Biochemist: The target is a heavy metal transport/detoxification protein: MSTTHTYRVTGMTCGHCVGAVTREVSALEPVTDVQVELETGDVTVRSTRELTHDEIAAAIDEAGYELVS

The starting antibody Fv, numbered sequentially along each chain, is: VH: EVQLVQSGAEVKKPGSSVKVSCKASGYTLSDYGISWVRQAPGQGLEWMGEIMLFLDAIYYAQKFQGRVTITADESTSTAYMELSSLRSEDTAVYYCARLDYSDQAFDYWGQGTLVTVSS VL: NFMLTQPHSVSESPGKTVTISCTRSSGSIRDVYVQWYQQRPGSAPTTVIYRGNERPSGVPDRFSGSIDSSSNSASLTISGLKTEDEADYYCQSDGASSVYSVFGGGTKLTVL

Computed backbone of the complex, before any changes:
């Protein structure tokens, strides 16, 4: 079973931002796929269960960026 | 534990190519990026390009576009940088450096490979 | 494309404080992270600051980094200078619209 959710993230303006966000979000145990779109700040996450807001927000913060609620 | 070990020094003639290897140990190569940075004698650091295996992406500095090729072989945990059409101004120490995606920093560096281009 | 401009050299006495600047020529320095590297003669560089103001494990807290948006610059500050701090220092950041890294020209720190 998988679910997909798209989050909006601010501050991603470079290629290394994509690497940072992808790495940290992929480290969340339920996550199976991450796609980052720099132009919009969208981060699309496929996971085996829904992530809580706190889970995804913490991963984005660890990458050095901020989740738009 | 984390180490990047580069191939030995090379002496090359103008117009030829050089391929420098960077063998990674103590971590999984595909979890990090590898950048190539050179330093001419008495000069500063100059970024050449980078492979980000986790993203399946390769980037080159515009100055080197068309002359540099960066590759990696995950089965041997080795990255490579090949620079073609060598000139005397390509004489430099060539470093590989590991990119930590989250820190956005080069956290481990190879020992450097001196490439001398002379007639 | 953009440049990172550093002073060519700085010097200061042991125990004093020095600040090394890194000015970005175009694009906002706030939109990227700035790293600082120390390079001693004959050695590969090592990281002393990443993400503008973070220190790797093992780097003394007398090394600090800061960003000044109004001058579009980053700074490395070293307090309590020691003779072993004598080295070349490079700032580095990414392009805001291009996927590549740029190093500053480097600053030779002399501790007299």
């Amino acid at each position: 079973m998988s679910t997909t959710h798209t989050y909006r993230v601010t501050g991603m303006t470079c290629g290394h931002c994509v690497g940072a966000v992808t790495r940290e979000v992929s480290a969340l145990e339920p996550v199976t796929d991450v796609q980052v779109e720099l132009e919009t700040g969208d981060v699309t996450v496929r996971s085996t269960r829904e992530l809580t807001h706190d889970e995804i927000a913490a991963a984005i913060d660890e990458a050095g960026y901020e989740l738009v609620s | 534990e984390v180490q990047l070990v580069q191939s030995g020094a090379e002496v090359k003639k103008p117009g030829s190519s050089v391929k420098v290897s960077c063998k990674a140990s103590g971590y999984t190569l595909s979890d990090y990026g590898i950048s190539w940075v050179r330093q001419a004698p008495g000069q500063g650091l100059e970024w050449m390009g980078e492979i980000m295996l986790f993203l399946d992406a390769i980037y080159y500095a515009q100055k080197f576009q068309g002359r540099v090729t960066i590759t990696a072989d995950e089965s041997t945990s080795t990255a490579y940088m090949e620079l073609s059409s060598l000139r005397s101004e390509d004489t430099a120490v060539y470093y590989c450096a590991r990119l930590d995606y989250s820190d956005q920093a080069f956290d481990y560096w190879g020992q450097g490979t001196l490439v001398t281009v002379s007639s | 494309n953009f440049m990172l401009t550093q002073p060519h050299s700085v010097s200061e006495s042991p125990g004093k404080t020095v600040t090394i600047s890194c000015t970005r020529s175009s694009g906002s320095i706030r939109d990227v992270y700035v790293q600082w590297y120390q390079q001693r003669p004959g050695s590969a560089p090592t990281t002393v600051i990443y993400r503008g103001n973070e220190r790797p494990s093992g780097v003394p807290d007398r090394f600090s980094g800061s960003i000044d948006s109004s001058s579009n610059s980053a700074s490395l500050t070293i307090s309590g200078l020691k003779t072993e701090d004598e080295a070349d220092y490079y700032c580095q950041s990414d392009g805001a619209s291009s996927v590549y890294s740029v190093f500053g020209g480097g600053t030779k720190l002399t501790v007299l």

Structural biologist: Every structure and effect here is computed rather than measured, with outcomes reflecting how a prediction model rates the interface.

Biochemist: What does VH Ser102Thr do in the first round?

Structural biologist: It ranks higher than the start and becomes the reference, the design that further mutations build on. In CDR-H3, both serine and threonine touch target Glu24 and hydrogen-bond to it. The added methyl may steady the hydroxyl, though the unchanged contacts don't explain the gain.

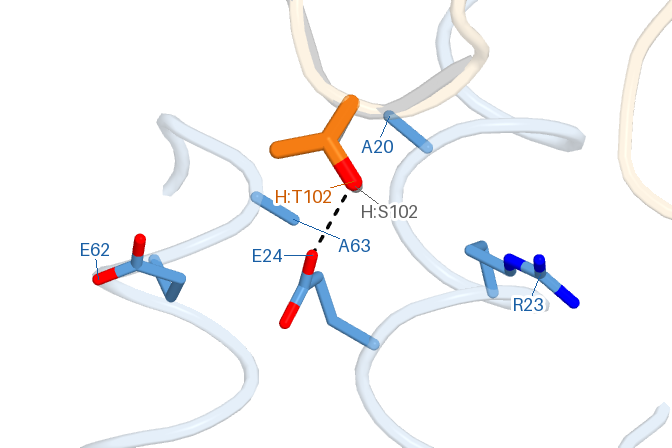
VH Ser102Thr near target Arg23 and Glu24, with the old side chain gray, the new one orange and target residues blue. The close-ups each come from a single predicted structure, whose polar contacts are dashed; the description keeps to bonds found in a majority of the models.

Biochemist: How about VL Tyr33Pro with VL Ser101Ile?

Structural biologist: The pair gives a predicted gain, and both are kept. In CDR-L1, tyrosine lies against target Tyr65 and bonds to the Gly64 backbone, whereas proline meets target Cys14. In CDR-L3, isoleucine rests against target His16, which serine only grazes.

Neighbours shift too: VL Val32 and Ala96 engage target Cys14, while VL Ser97 and Ser98 lose backbone bonds to target Thr13 and Gly15. A closer fit around Cys14 and His16 may be responsible, but neither mutation can take the credit alone.

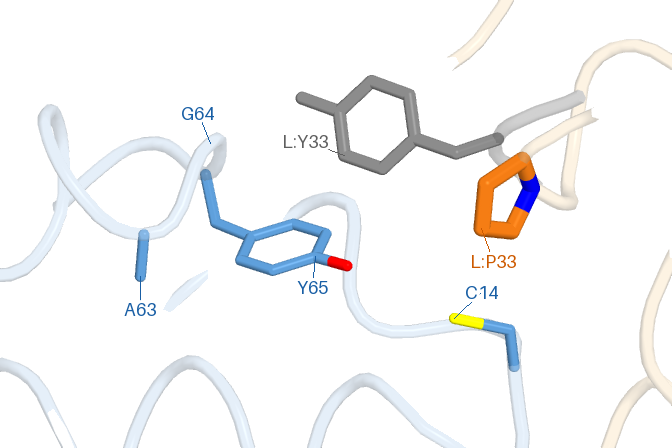
VL Tyr33Pro with target Cys14, Gly64 and Tyr65.

Biochemist: What happens with VH Gln104Gly and VL Asp31Asn?

Structural biologist: That design ranks far lower. In the reference, the CDR-H3 glutamine touches target His16 and Ala20 and hydrogen-bonds to Tyr65, while the CDR-L1 aspartate has a backbone hydrogen bond with target Thr13. The variant has no reliable placement on the target. Removing glutamine's side chain is a plausible cause, but the two effects aren't separated.

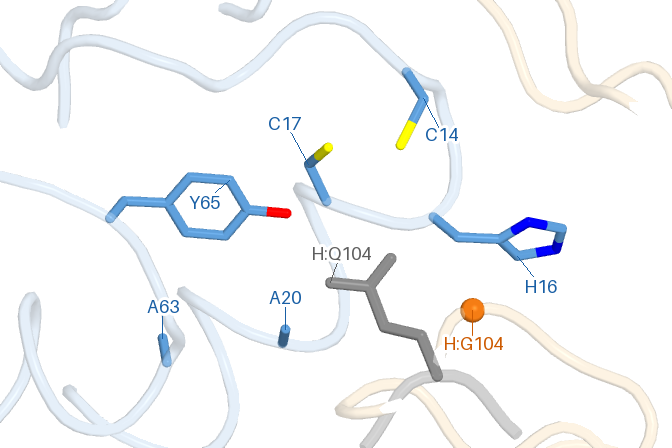
VH Gln104Gly with target His16, Ala20 and Tyr65.

Biochemist: And VL Asp31Glu together with VL Arg51Ala?

Structural biologist: A large predicted loss. Glutamate lengthens the residue beside target Thr13, and alanine removes the CDR-L2 side chain that hydrogen-bonds to the backbone of target Ala63. Arginine suits an exposed carbonyl near a helix end, so that bond may be an anchor. The new complex is too uncertain to read, and either mutation could contribute.

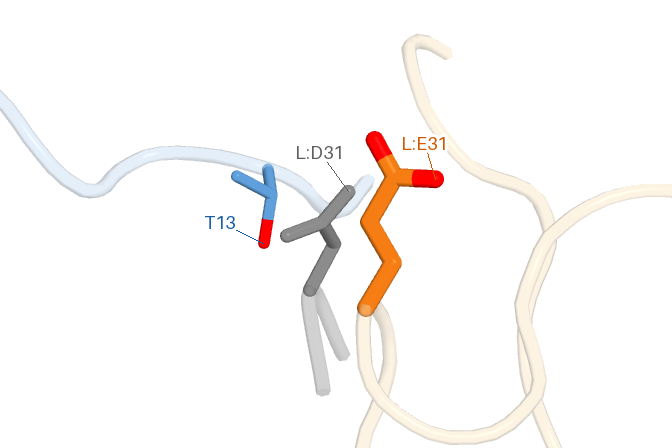
VL Asp31Glu beside target Thr13.

Biochemist: Where does VH Leu55Lys with VH Leu99Met land?

Structural biologist: It ranks far lower than the reference. VH Leu55 in CDR-H2 covers Val18, Gly19 and Thr22 on a target helix, and VH Leu99 in CDR-H3 touches target His16. No dependable arrangement emerges afterward. Lysine would bring charge to a largely nonpolar patch, and flexible methionine might support the histidine less well, but both are inferences.

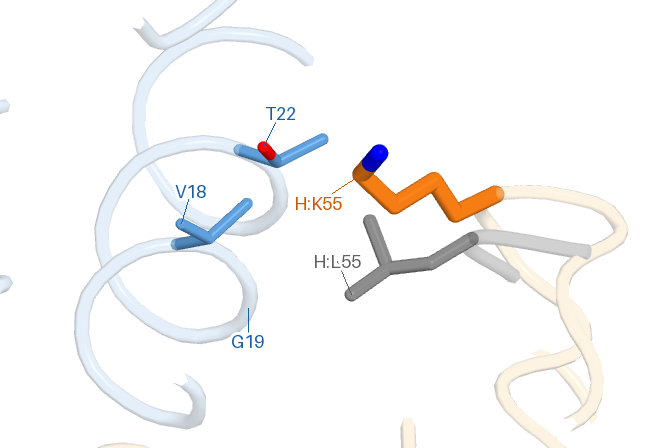
VH Leu55Lys with target Val18, Gly19 and Thr22.

Biochemist: What about VL Arg51Trp alone?

Structural biologist: The predicted loss is large, and the Fv can't be placed with confidence. A rigid indole probably cannot reproduce arginine's reach to the target Ala63 backbone. Together with the alanine variant, this suggests that the current reference depends on that bond.

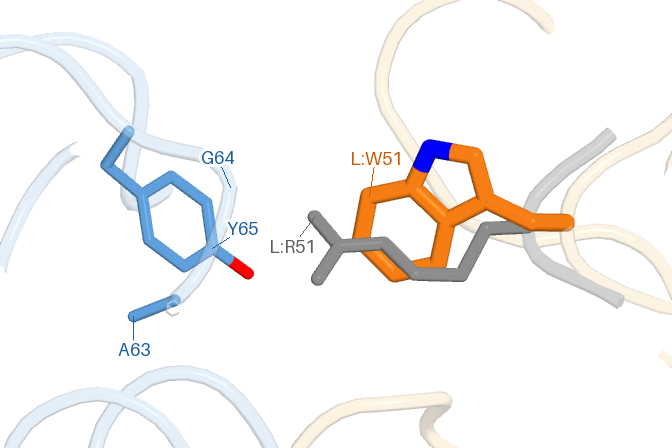
VL Arg51Trp with target Ala63, Gly64 and Tyr65.

Biochemist: How does VH Glu50Asp fare?

Structural biologist: It ranks much lower. This CDR-H2 glutamate lies against target His16 and hydrogen-bonds to it, while the aspartate version yields no trustworthy complex. The charge is the same, so length is the likely issue: one methylene less may leave the carboxylate short of the imidazole.

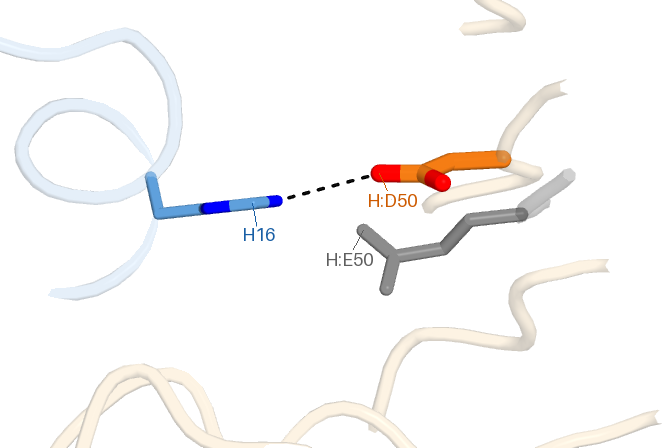
VH Glu50Asp beside target His16.

Biochemist: The next round pairs VL Arg51Ser with VL Ile101Trp. What results?

Structural biologist: A predicted gain, making this the new reference. Serine gives up the bond to target Ala63 and has no consistent partner. Tryptophan keeps isoleucine's contact with target His16 and adds a hydrogen bond, which a purely aliphatic side chain cannot offer. VH Met52 also settles against His16, and VL Asp31 and Asp94 against target Thr13 and Gly15, respectively. A better enclosed histidine may make the arginine dispensable.

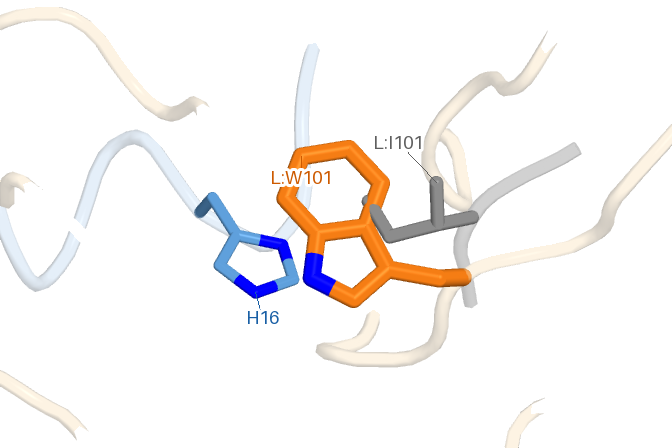
VL Ile101Trp beside target His16.

Biochemist: What do VH Asp31Trp and VL Val32Leu do?

Structural biologist: Together they rank far lower. The CDR-H1 residue only brushes target Arg23 in either form, and leucine in CDR-L1 touches target Cys14 as valine does. VH Tyr32 and Asp100 pick up interactions with Arg23, but VH Leu99, VH Gln104 and VL Pro33 come away from target His16, Ala20 and Cys14, respectively. Extra bulk at either site may shift the Fv, trading central contacts for peripheral ones.

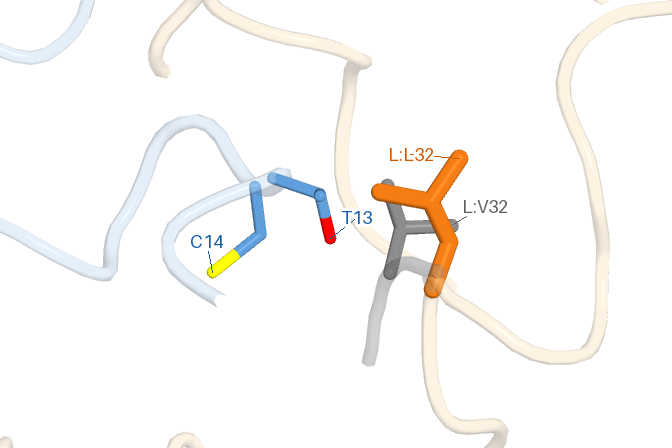
VL Val32Leu with target Thr13 and Cys14.

Biochemist: And VL Trp101Ile?

Structural biologist: That brings a large predicted loss. Isoleucine cannot make tryptophan's hydrogen bond to target His16, and the binding orientation becomes uncertain. Because VL Ser51 stays, this isolates tryptophan's contribution. Isoleucine serves while VL Arg51 is present, but apparently isn't enough without it.

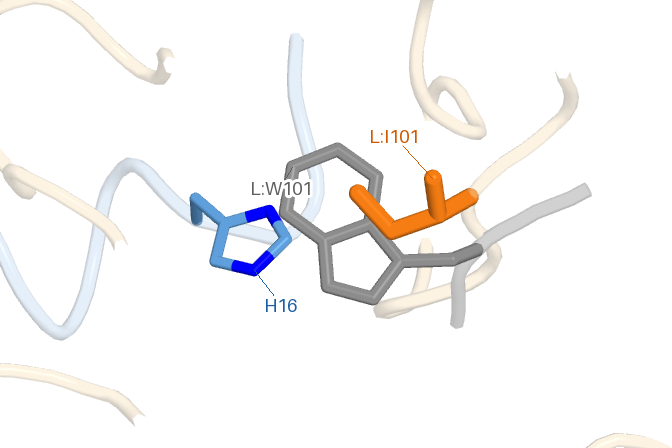
VL Trp101Ile beside target His16.

Biochemist: How do VL Val32His and VL Val99Thr compare with the reference?

Structural biologist: They rank much lower. Histidine still touches target Cys14. In CDR-L3, threonine stays against target His16 but replaces valine's packing at Gly15 with a hydrogen bond to its backbone. Once again, VH Leu99 leaves target His16, VH Gln104 leaves Ala20, and VL Pro33 leaves Cys14. The new bond apparently doesn't repay the looser fit, whichever mutation causes it.

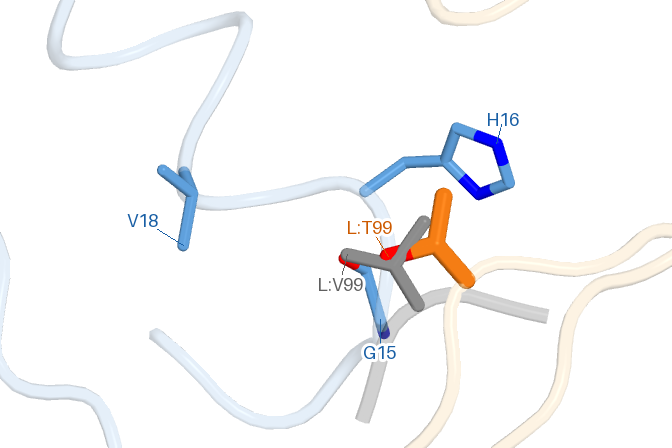
VL Val99Thr with target Gly15, His16 and Val18.

Biochemist: What is the effect of VH Tyr101Phe?

Structural biologist: A large predicted loss. Both rings sit in CDR-H3 against target Gly19 and Arg23. Elsewhere, VH Thr102 loses its bond to target Glu24, and VH Met52 and Gln104 separate from target His16 and Ala20, respectively. The hydroxyl may help position the loop, but the residue's own target contacts don't show why it matters.

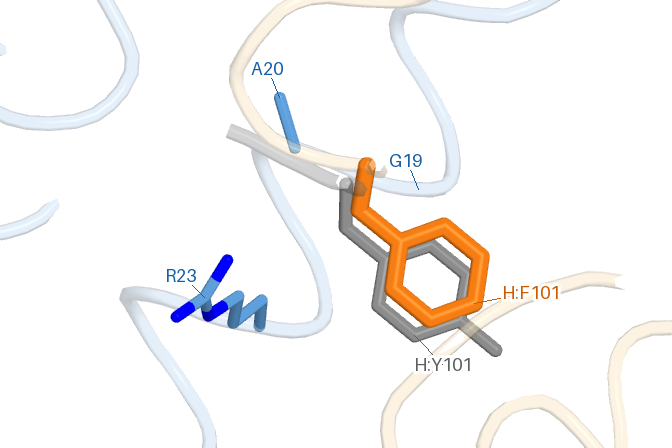
VH Tyr101Phe with target Gly19, Ala20 and Arg23.

Biochemist: What about VL Asp94Leu with VL Gly95Asp?

Structural biologist: This pair ranks far lower, with no credible docking. In the reference, VL Asp94 hydrogen-bonds to the backbone of target Gly15 and His16 and to the histidine side chain, and VL Gly95 bonds backbone to backbone with Gly15. A carboxylate suits the free amide groups at the start of a helix. Leucine cannot replace it, and moving the acid one place along CDR-L3 doesn't appear to compensate.

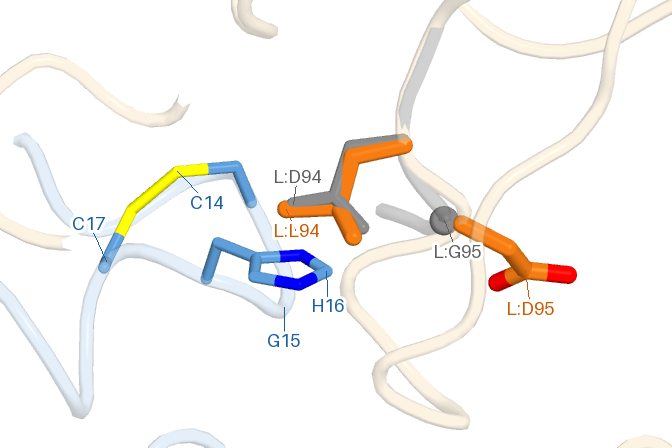
VL Asp94Leu and Gly95Asp, laid onto the earlier design's pose, with target Cys14, Gly15, His16 and Cys17.

Biochemist: And VL Pro33Trp with VL Gly95Leu?

Structural biologist: The result is a large predicted loss. Proline fits against target Cys14, and glycine brings its backbone up to target Gly15. Larger residues could crowd that close approach or reshape the loops, although the modelled complex is too doubtful to say which.

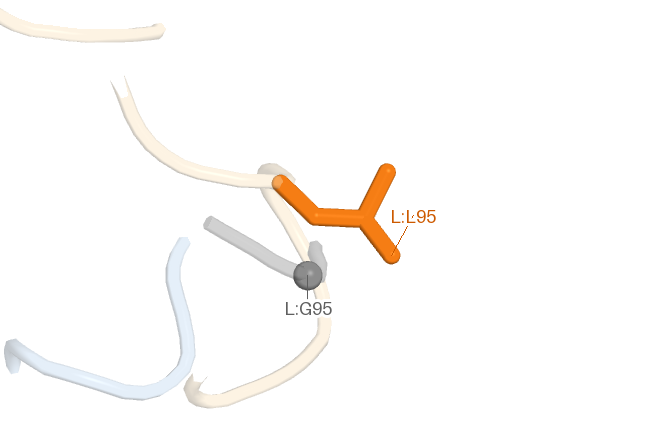
VL Gly95Leu, with no target residue close enough to be drawn.

Biochemist: How does VH Gln104Trp with VL Gly95Tyr turn out?

Structural biologist: It ranks far lower and finds no convincing orientation. Bulky rings replace both the glutamine that fits among target His16, Ala20 and Tyr65 and the glycine bonded to target Gly15. Crowding is plausible. Every replacement of VL Gly95 so far comes with another mutation, however, so its own importance remains an inference.

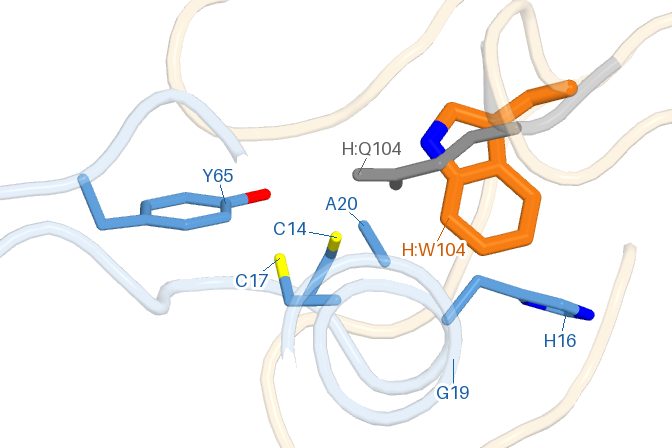
VH Gln104Trp with target His16, Ala20 and Tyr65.

Biochemist: What does VH Phe54Ile do?

Structural biologist: It ranks higher and is carried forward. In CDR-H2, phenylalanine touches target Thr22, Arg23 and Ser26, while isoleucine keeps Thr22 and Arg23. Neighbouring VH Leu55 also loses contact with target Gly19. A smaller branched side chain may sit more comfortably on this helix, but the contacts alone don't account for the gain.

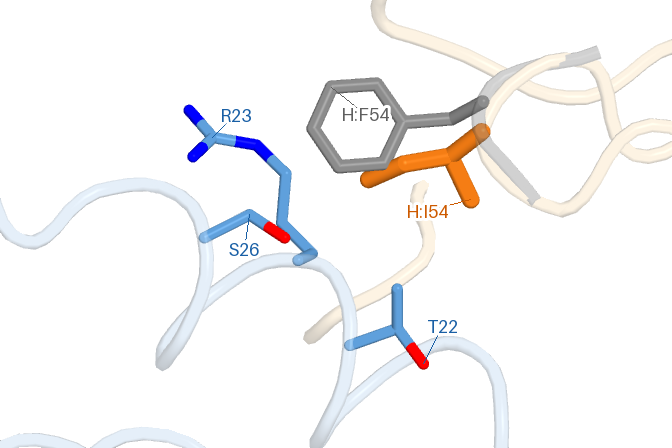
VH Phe54Ile with target Thr22, Arg23 and Ser26.

Biochemist: And VL Asp94Asn?

Structural biologist: It produces a large predicted loss. Asparagine still touches and hydrogen-bonds to target His16, and it now meets Cys14 instead of Gly15. The bonds to the Gly15 and His16 backbone disappear. Since the two side chains are similar in size, this points to a need for a charged acceptor at the start of the helix.

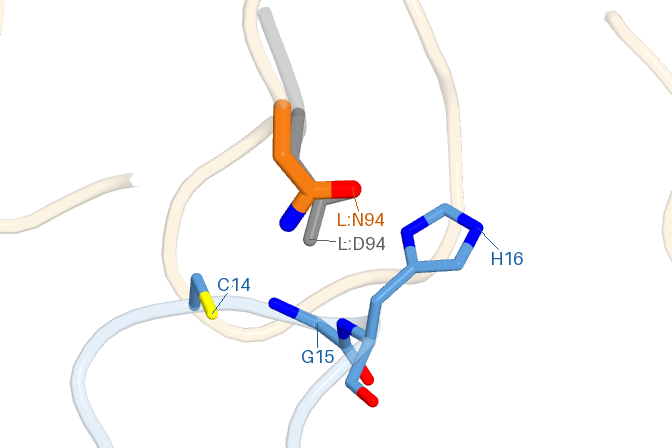
VL Asp94Asn with target Cys14, Gly15 and His16.

Biochemist: Which design is best overall?

Structural biologist: The reference carrying VH Phe54Ile and Ser102Thr with VL Tyr33Pro, Arg51Ser and Ser101Trp. It ranks far higher than the start, and its interface is confidently predicted. Its sequence is: VH: EVQLVQSGAEVKKPGSSVKVSCKASGYTLSDYGISWVRQAPGQGLEWMGEIMLILDAIYYAQKFQGRVTITADESTSTAYMELSSLRSEDTAVYYCARLDYTDQAFDYWGQGTLVTVSS VL: NFMLTQPHSVSESPGKTVTISCTRSSGSIRDVPVQWYQQRPGSAPTTVIYSGNERPSGVPDRFSGSIDSSSNSASLTISGLKTEDEADYYCQSDGASSVYWVFGGGTKLTVL

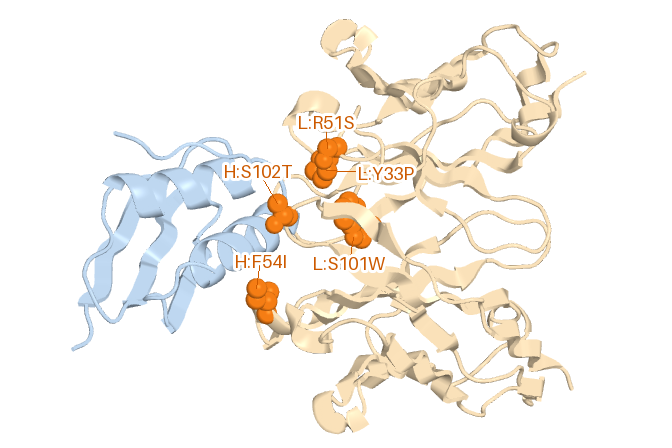
The whole final complex, with the target pale blue, the binder pale orange and side chains that differ from the start as orange spheres.

Biochemist: So what does this target want from a binder?

Structural biologist: The predictions favor enclosing target His16, with hydrogen bonds from VH Glu50, VL Asp94 and VL Trp101, and packing from VH Met52, Leu99 and Gln104 and VL Val99. Beside target Cys14 and Gly15, they favor compact residues: VL Val32, Pro33, Gly95 and Ala96. Along the target helix, they favor aliphatic side chains at VH 54 and 55, tyrosine at VH 101, and threonine at VH 102 facing Glu24.

They disfavor shortening VH Glu50, neutralizing VL Asp94 or removing the hydroxyl of VH Tyr101, conservative as those mutations look. Among these variants, losing VL Arg51 is tolerated only alongside VL Trp101. Added bulk near target Cys14 and Gly15, replacement of VH Gln104 and charge at VH 55 also look best avoided, though that evidence comes from paired mutations.